The target was an Sm domain-containing protein from Tubulinosematidae, possibly a single domain of the full protein.

Target sequence: MPATNIFESFINKEISVKTQDTMYYGKLISIDGYLNCILENSTIVFNNNELKEDVLFIKGASIDHISIK

Starting binder, a nanobody (VHH): EVQLVESGGGLVQPGGSLRLSCAASGGTLDILVMGWFRQAPGKEREFVAAIRLEGGPAAYADSVKGRFTISADNSKNTAYLQMNSLKPEDTAVYYCAKDDKSGRRDWGQGTLVTVSS

A model of the two together, with the target as the first chain:
């Protein structure tokens, strides 16, 4: 059985992603070794606003950190 | 083939800090990701933090976010876990792990962290 990348073990889990001034919440669908990730059923929080997206791509270079619930 | 050696564990008071190190040596050192897991007595091993060895953002369990910081020194194949604001519930054996680019995971021997008055 092939070994799993540590980050890939978080697929299908609820995560949060912090960028400079934005928080993203959602279910992790895809992630690569550069932390480029795709979230499903996402909530985007910036300033005093909240937005919803069905599918969201986050470029790994923009990420400050990821937290797994 | 690859050896992971943890160091830095010990006894510390609540609110204190410790810094764990994990150095990889031997074998083929084609490391993609290094990270930390922990296991408290009677509990399953749980994820703590991970980072790409060549650099990039880190991933953390929610229970340690804001208190622990993982970092890496690619030139030494070493990862560090700075643990601040320690709580008794952080008491566990901390295991270093690495994934190489072929997907193989290796584990260290573990280092005990005890947070107690």
């Amino acid at each position: 059985m092939p070994a799993t990348n540590i980050f890939e073990s978080f697929i299908n889990k609820e995560i949060s992603v912090k960028t400079q001034d934005t928080m993203y919440y959602g279910k992790l669908i895809s992630i690569d070794g550069y932390l480029n990730c795709i979230l499903e059923n996402s909530t985007i929080v910036f300033n005093n606003n909240e937005l919803k997206e069905d599918v969201l791509f986050i470029k790994g270079a923009s990420i400050d950190h990821i937290s797994i619930k | 083939e690859v050896q992971l050696v943890e160091s830095g564990g010990g006894l510390v008071q609540p609110g204190g800090s410790l810094r764990l190190s994990c150095a990889a040596s031997g074998g083929t050192l084609d490391i993609l990701v290094m990270g930390w897991f922990r296991q408290a007595p009677g509990k399953e091993r749980e994820f703590v933090a991970a980072i790409r060895l060549e650099g990039g953002p880190a991933a953390y369990a929610d229970s340690v976010k804001g208190r622990f910081t993982i970092s890496a020194d690619n030139s030494k194949n070493t990862a560090y876990l700075q643990m601040n604001s320690l709580k008794p519930e952080d008491t566990a054996v901390y295991y270093c792990a690495k994934d190489d680019k072929s997907g193989r995971r290796d584990w260290g021997q573990g280092t005990l962290v005890t947070v107690s008055s």

The site on the target comprised an N-terminal loop (T4 to F7), the helical residues F10 and G60, the segment G33 to L35, S16, and the C-terminal strand with its flanking residues (I63 to K69). All structures and effects on binding were computed, and none was measured. Each variant was built on the running best and compared with it.

## Variant 1: G103N

The CDR3 swap G103N was predicted to be neutral. It replaced a flexible glycine with a polar amide, but the nanobody could not be placed reliably on the target with either residue. The starting design remained the running best.

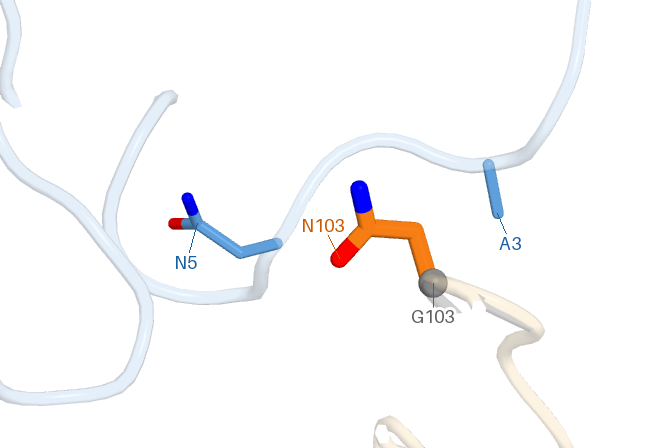
G103N near target A3 and N5, with the old binder laid onto the new pose (old side chain gray, new orange, target residues blue). These views use one predicted model apiece and draw its polar contacts as dashes; a bond that most other predictions lack is treated as absent in the text.

## Variant 2: L32I

L32I, in CDR1, was expected to make little difference and was not kept. Moving the branch point of this hydrophobic side chain left the binding mode unresolved.

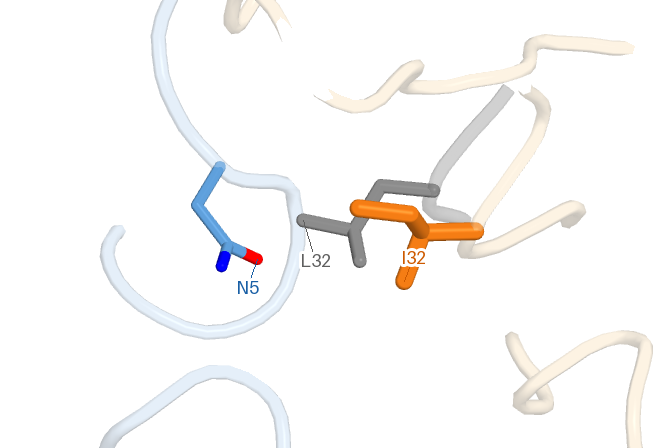
L32I beside target N5.

## Variant 3: P57F and A58Y

Together, the CDR2 swaps P57F and A58Y were predicted to be neutral. The aromatic rings offered more surface to bury, yet no dependable interface emerged, and both were dropped.

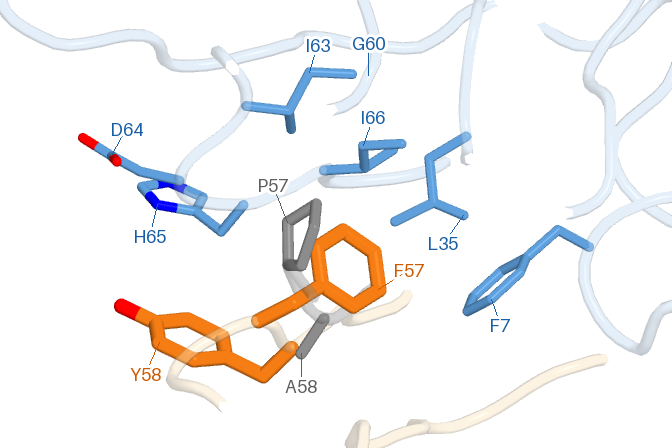
P57F and A58Y with target F7, L35, G60 and I63 to I66.

## Variant 4: D99L

D99L, in CDR3, was computed to be unfavorable and was discarded. It exchanged a carboxylate for a hydrophobic group. Neither design had a trustworthy pose, so contacts could not explain the loss.

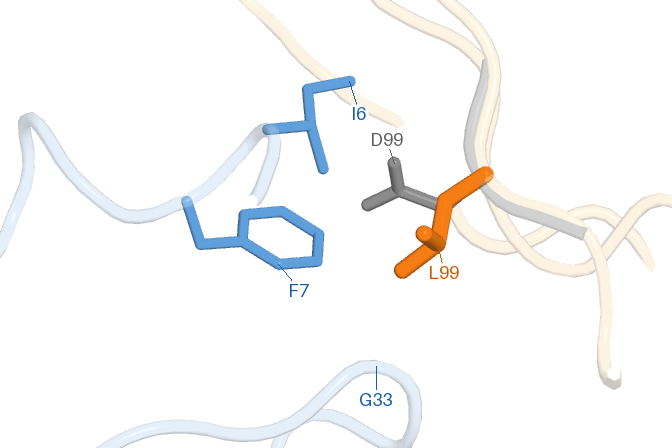
D99L near target I6, F7 and G33, with the old binder laid onto the new pose.

## Variant 5: G35L and R52D

Combining G35L in CDR1 with R52D in CDR2 was expected to hurt. One swap added bulk and the other reversed a charge, but the placement stayed uncertain and their effects could not be separated. Neither was kept.

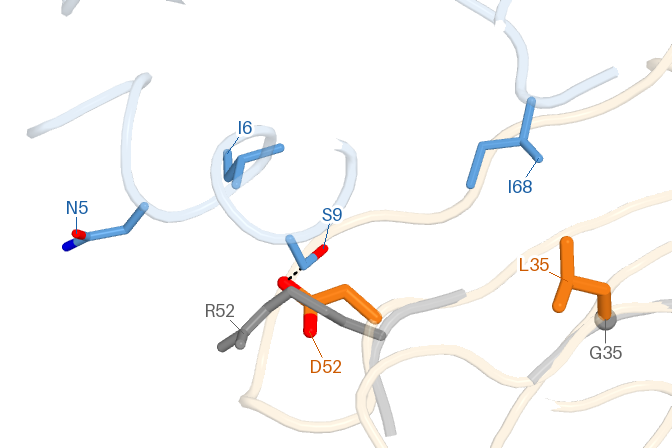
G35L and R52D with target N5, I6, S9 and I68, the old binder superposed on the new pose.

## Variant 6: P57G and D99R

P57G with D99R was predicted to be deleterious and was rejected. Glycine may have loosened CDR2, while arginine reversed a charge in CDR3, but there was no settled interface against which to judge either.

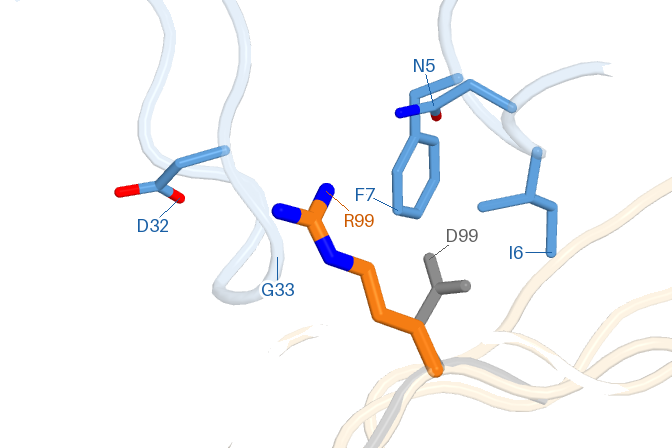
D99R near target N5 to F7, D32 and G33, with the old binder overlaid on the new pose.

## Variant 7: A58T and D99V

The pair A58T and D99V was computed to be unfavorable and was dropped. Both introduced β-branched side chains, which restrict the backbone, and neither belonged to a well-defined interface.

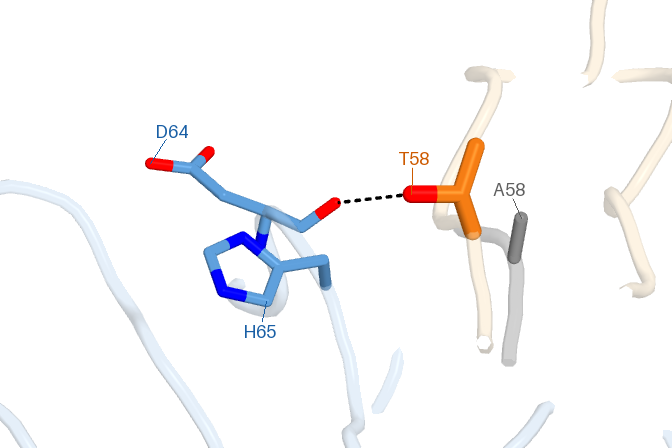
A58T beside target D64 and H65.

## Variant 8: P57Y

On its own, P57Y was expected to hurt. Replacing the rigid proline with a large aromatic residue again gave no reliable placement, and the starting design stayed the running best.

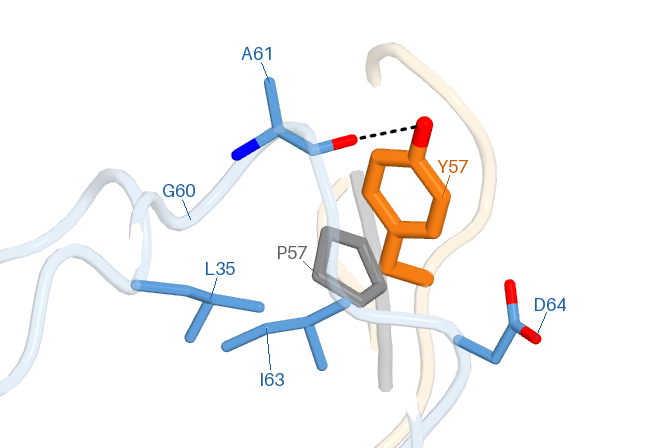
P57Y among target L35, G60, A61, I63 and D64.

## Variant 9: R52S and A58M

R52S with A58M was predicted to be strongly beneficial, and this variant became the running best. The nanobody now adopted a defined pose. Binder S52 hydrogen-bonded to the backbone of target G33, and the backbone of binder M58 paired with that of target D64 and I66, as neighboring β-strands do.

A small serine may have let CDR2 approach more closely than arginine allowed. The bonds at position 58 used main-chain atoms and so did not explain a preference for methionine. Neither swap could be credited alone.

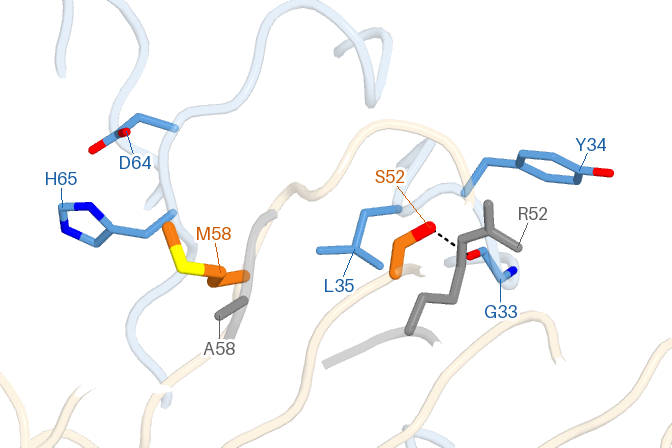
R52S and A58M with target G33 to L35, D64 and H65.

## Variant 10: K98V

The CDR3 swap K98V was computed to be favorable and was carried forward. Both lysine and valine only grazed target I6, but binder A59 gained packing against target F7. The benefit may therefore have been indirect, with the strand-favoring valine steadying the base of CDR3.

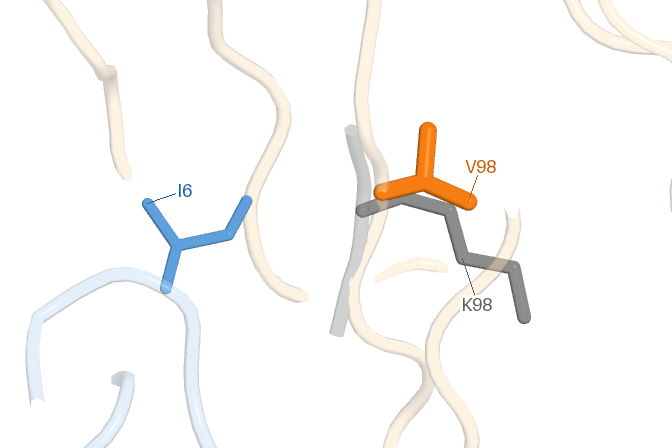
K98V near target I6.

## Variant 11: D99E and S102Y

D99E with S102Y was predicted to be neutral, leaving the running best unchanged. Like aspartate, glutamate lay against target N5 and I6 and hydrogen-bonded to the I6 backbone. Binder position 102 made no lasting target contact as serine or tyrosine, consistent with the unchanged outcome.

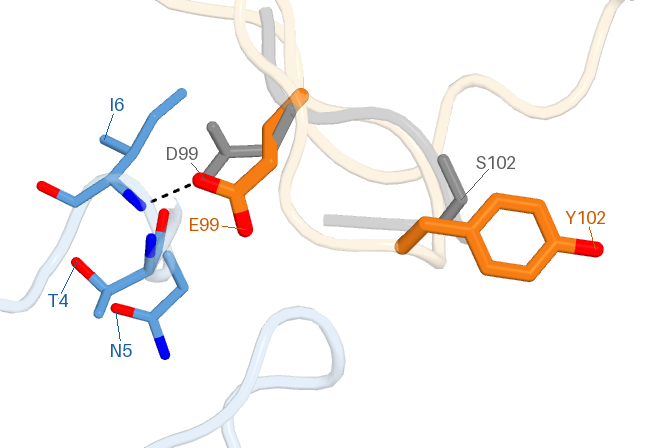
D99E and S102Y with target T4, N5 and I6.

## Variant 12: A50M and A97V

A50M and A97V together were expected to hurt severely, and both were discarded. Binder A50 had rested against target F7, and binder A97 against target I6. After the swaps, the defined pose was lost. Methionine may have crowded the close fit with F7, although a contribution from valine could not be excluded.

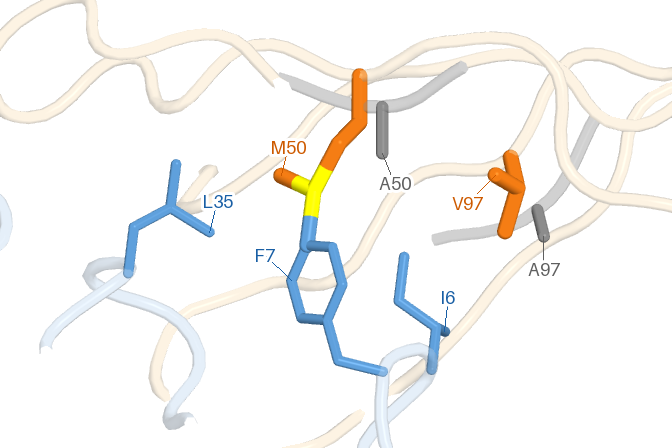
A50M and A97V with target I6, F7 and L35.

## Variant 13: V33W and D99T

V33W in CDR1, paired with D99T, was computed to be highly unfavorable. Binder V33 had nestled against target I6, F7 and G33, while binder D99 had bonded to the I6 backbone. The variant could no longer be docked reliably and was dropped. Tryptophan may have been too large, threonine may have failed to replace the carboxylate, or both.

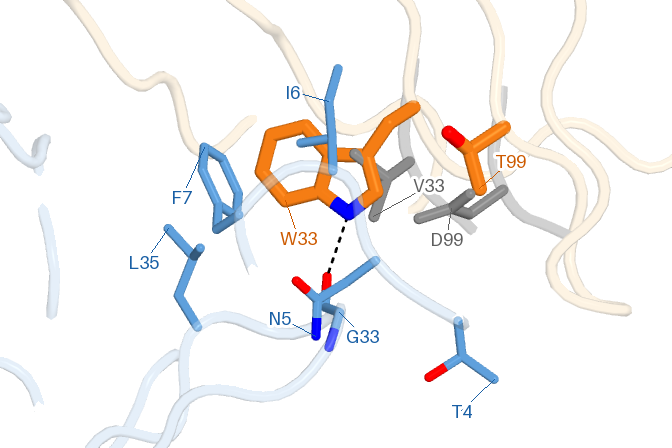
V33W and D99T with target T4 to F7, G33 and L35.

## Variant 14: D99L and R105K

The CDR3 swaps D99L and R105K were predicted to be deleterious and were not kept. Leucine, whose side chain cannot hydrogen-bond, still touched target N5 but lost both the packing and the backbone bond with target I6. Lysine kept arginine's packing on I6 but lost its hydrogen bond to the N5 backbone and its salt bridge with target E8.

Binder F47 and A97 also lost contact with target I6, as did binder A59 with target F7. This suggested that the polar contacts had helped seat the whole N-terminal loop.

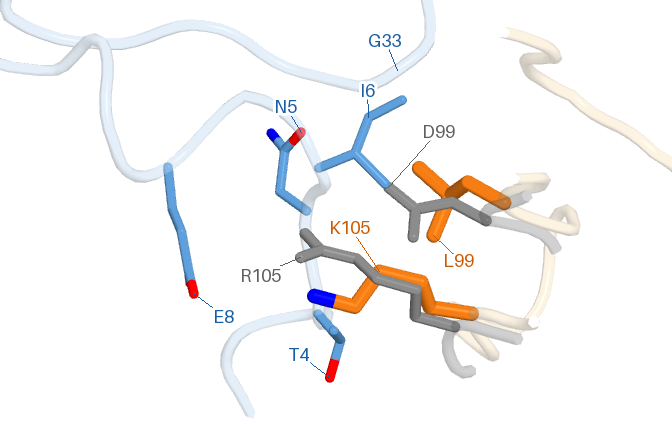
D99L and R105K with target T4 to I6, E8 and G33.

## Variant 15: M34I and P57Y

M34I in CDR1 with P57Y was expected to hurt greatly and was rejected. Binder M34 had made no stable target contact, whereas binder P57 had fitted against target L35 and I63. The binding mode became uncertain, perhaps because tyrosine did not suit the space held by the compact proline. An effect of M34I on the nanobody's fold also remained possible.

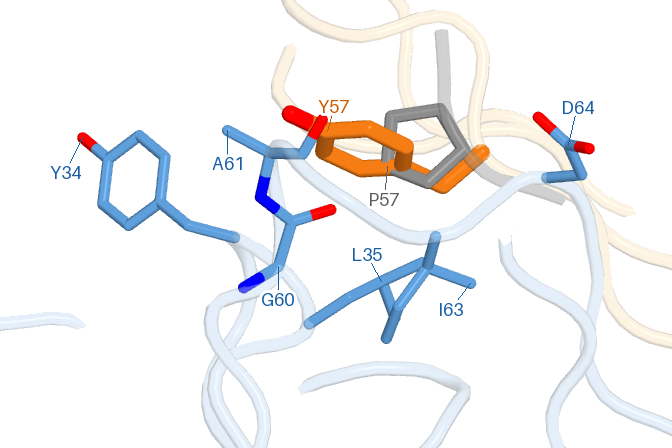
P57Y among target Y34, L35, G60, A61, I63 and D64.

## Variant 16: A97I and D99E

A97I with D99E was computed to be favorable, and both entered the running best. Binder I97 packed against target I6, as alanine had. Binder E99 kept the packing and backbone hydrogen bond with I6 but no longer lay against target N5.

The larger isoleucine plausibly covered I6 more fully. The earlier neutral pair containing D99E was consistent with this reading, but neither swap was tested alone.

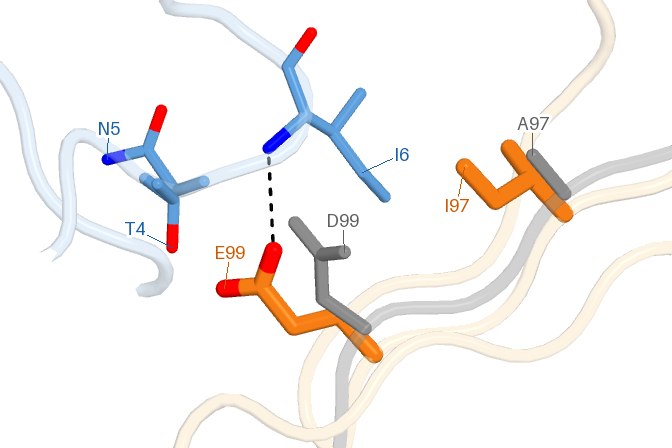
A97I and D99E with target T4, N5 and I6.

## The resulting design

Variant 16 was the best overall, carrying R52S, A58M, A97I, K98V and D99E. It was predicted to be far more favorable than the starting design, with a confidently modelled interface.

Final sequence: EVQLVESGGGLVQPGGSLRLSCAASGGTLDILVMGWFRQAPGKEREFVAAISLEGGPMAYADSVKGRFTISADNSKNTAYLQMNSLKPEDTAVYYCIVEDKSGRRDWGQGTLVTVSS

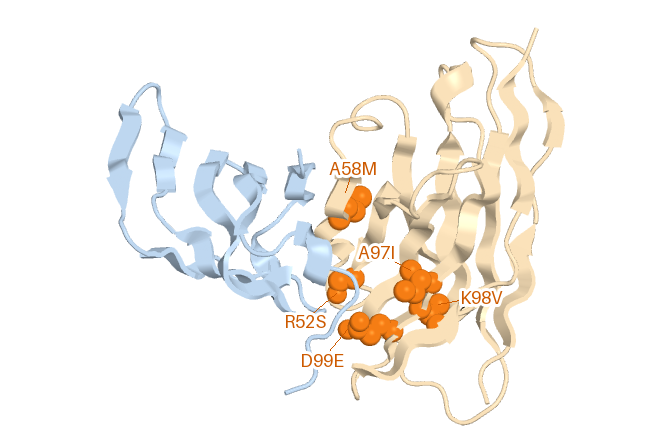
The final complex, with the target pale blue, the binder pale orange and side chains that differ from the start as orange spheres.

## What the predictions favored

The predictions favored a binder that paired with the target's C-terminal strand. Binder M58, Y60 and D62 made backbone hydrogen bonds along target D64, I66 and I68, while binder M58, Y60 and K65 packed against target H65. Nearby, the preferred CDR2 had a small polar S52 bonded to target G33 and a compact P57 against target L35 and I63. Binder L32 and E54 lay against target Y34.

They also favored closely fitted hydrophobic side chains around target I6 and F7, supplied by binder V33, F37, F47, A50 and I97, with valine preferred over lysine at 98. At binder position 99, either aspartate or glutamate could bond to the target I6 backbone. Binder R105 only packed against target N5 in the final model, so its earlier salt bridge appeared dispensable.

The predictions argued against bulky residues at binder positions 33, 50 and 57, and against losing the carboxylate at 99. Most of that evidence came from paired swaps, which left the share of each position uncertain.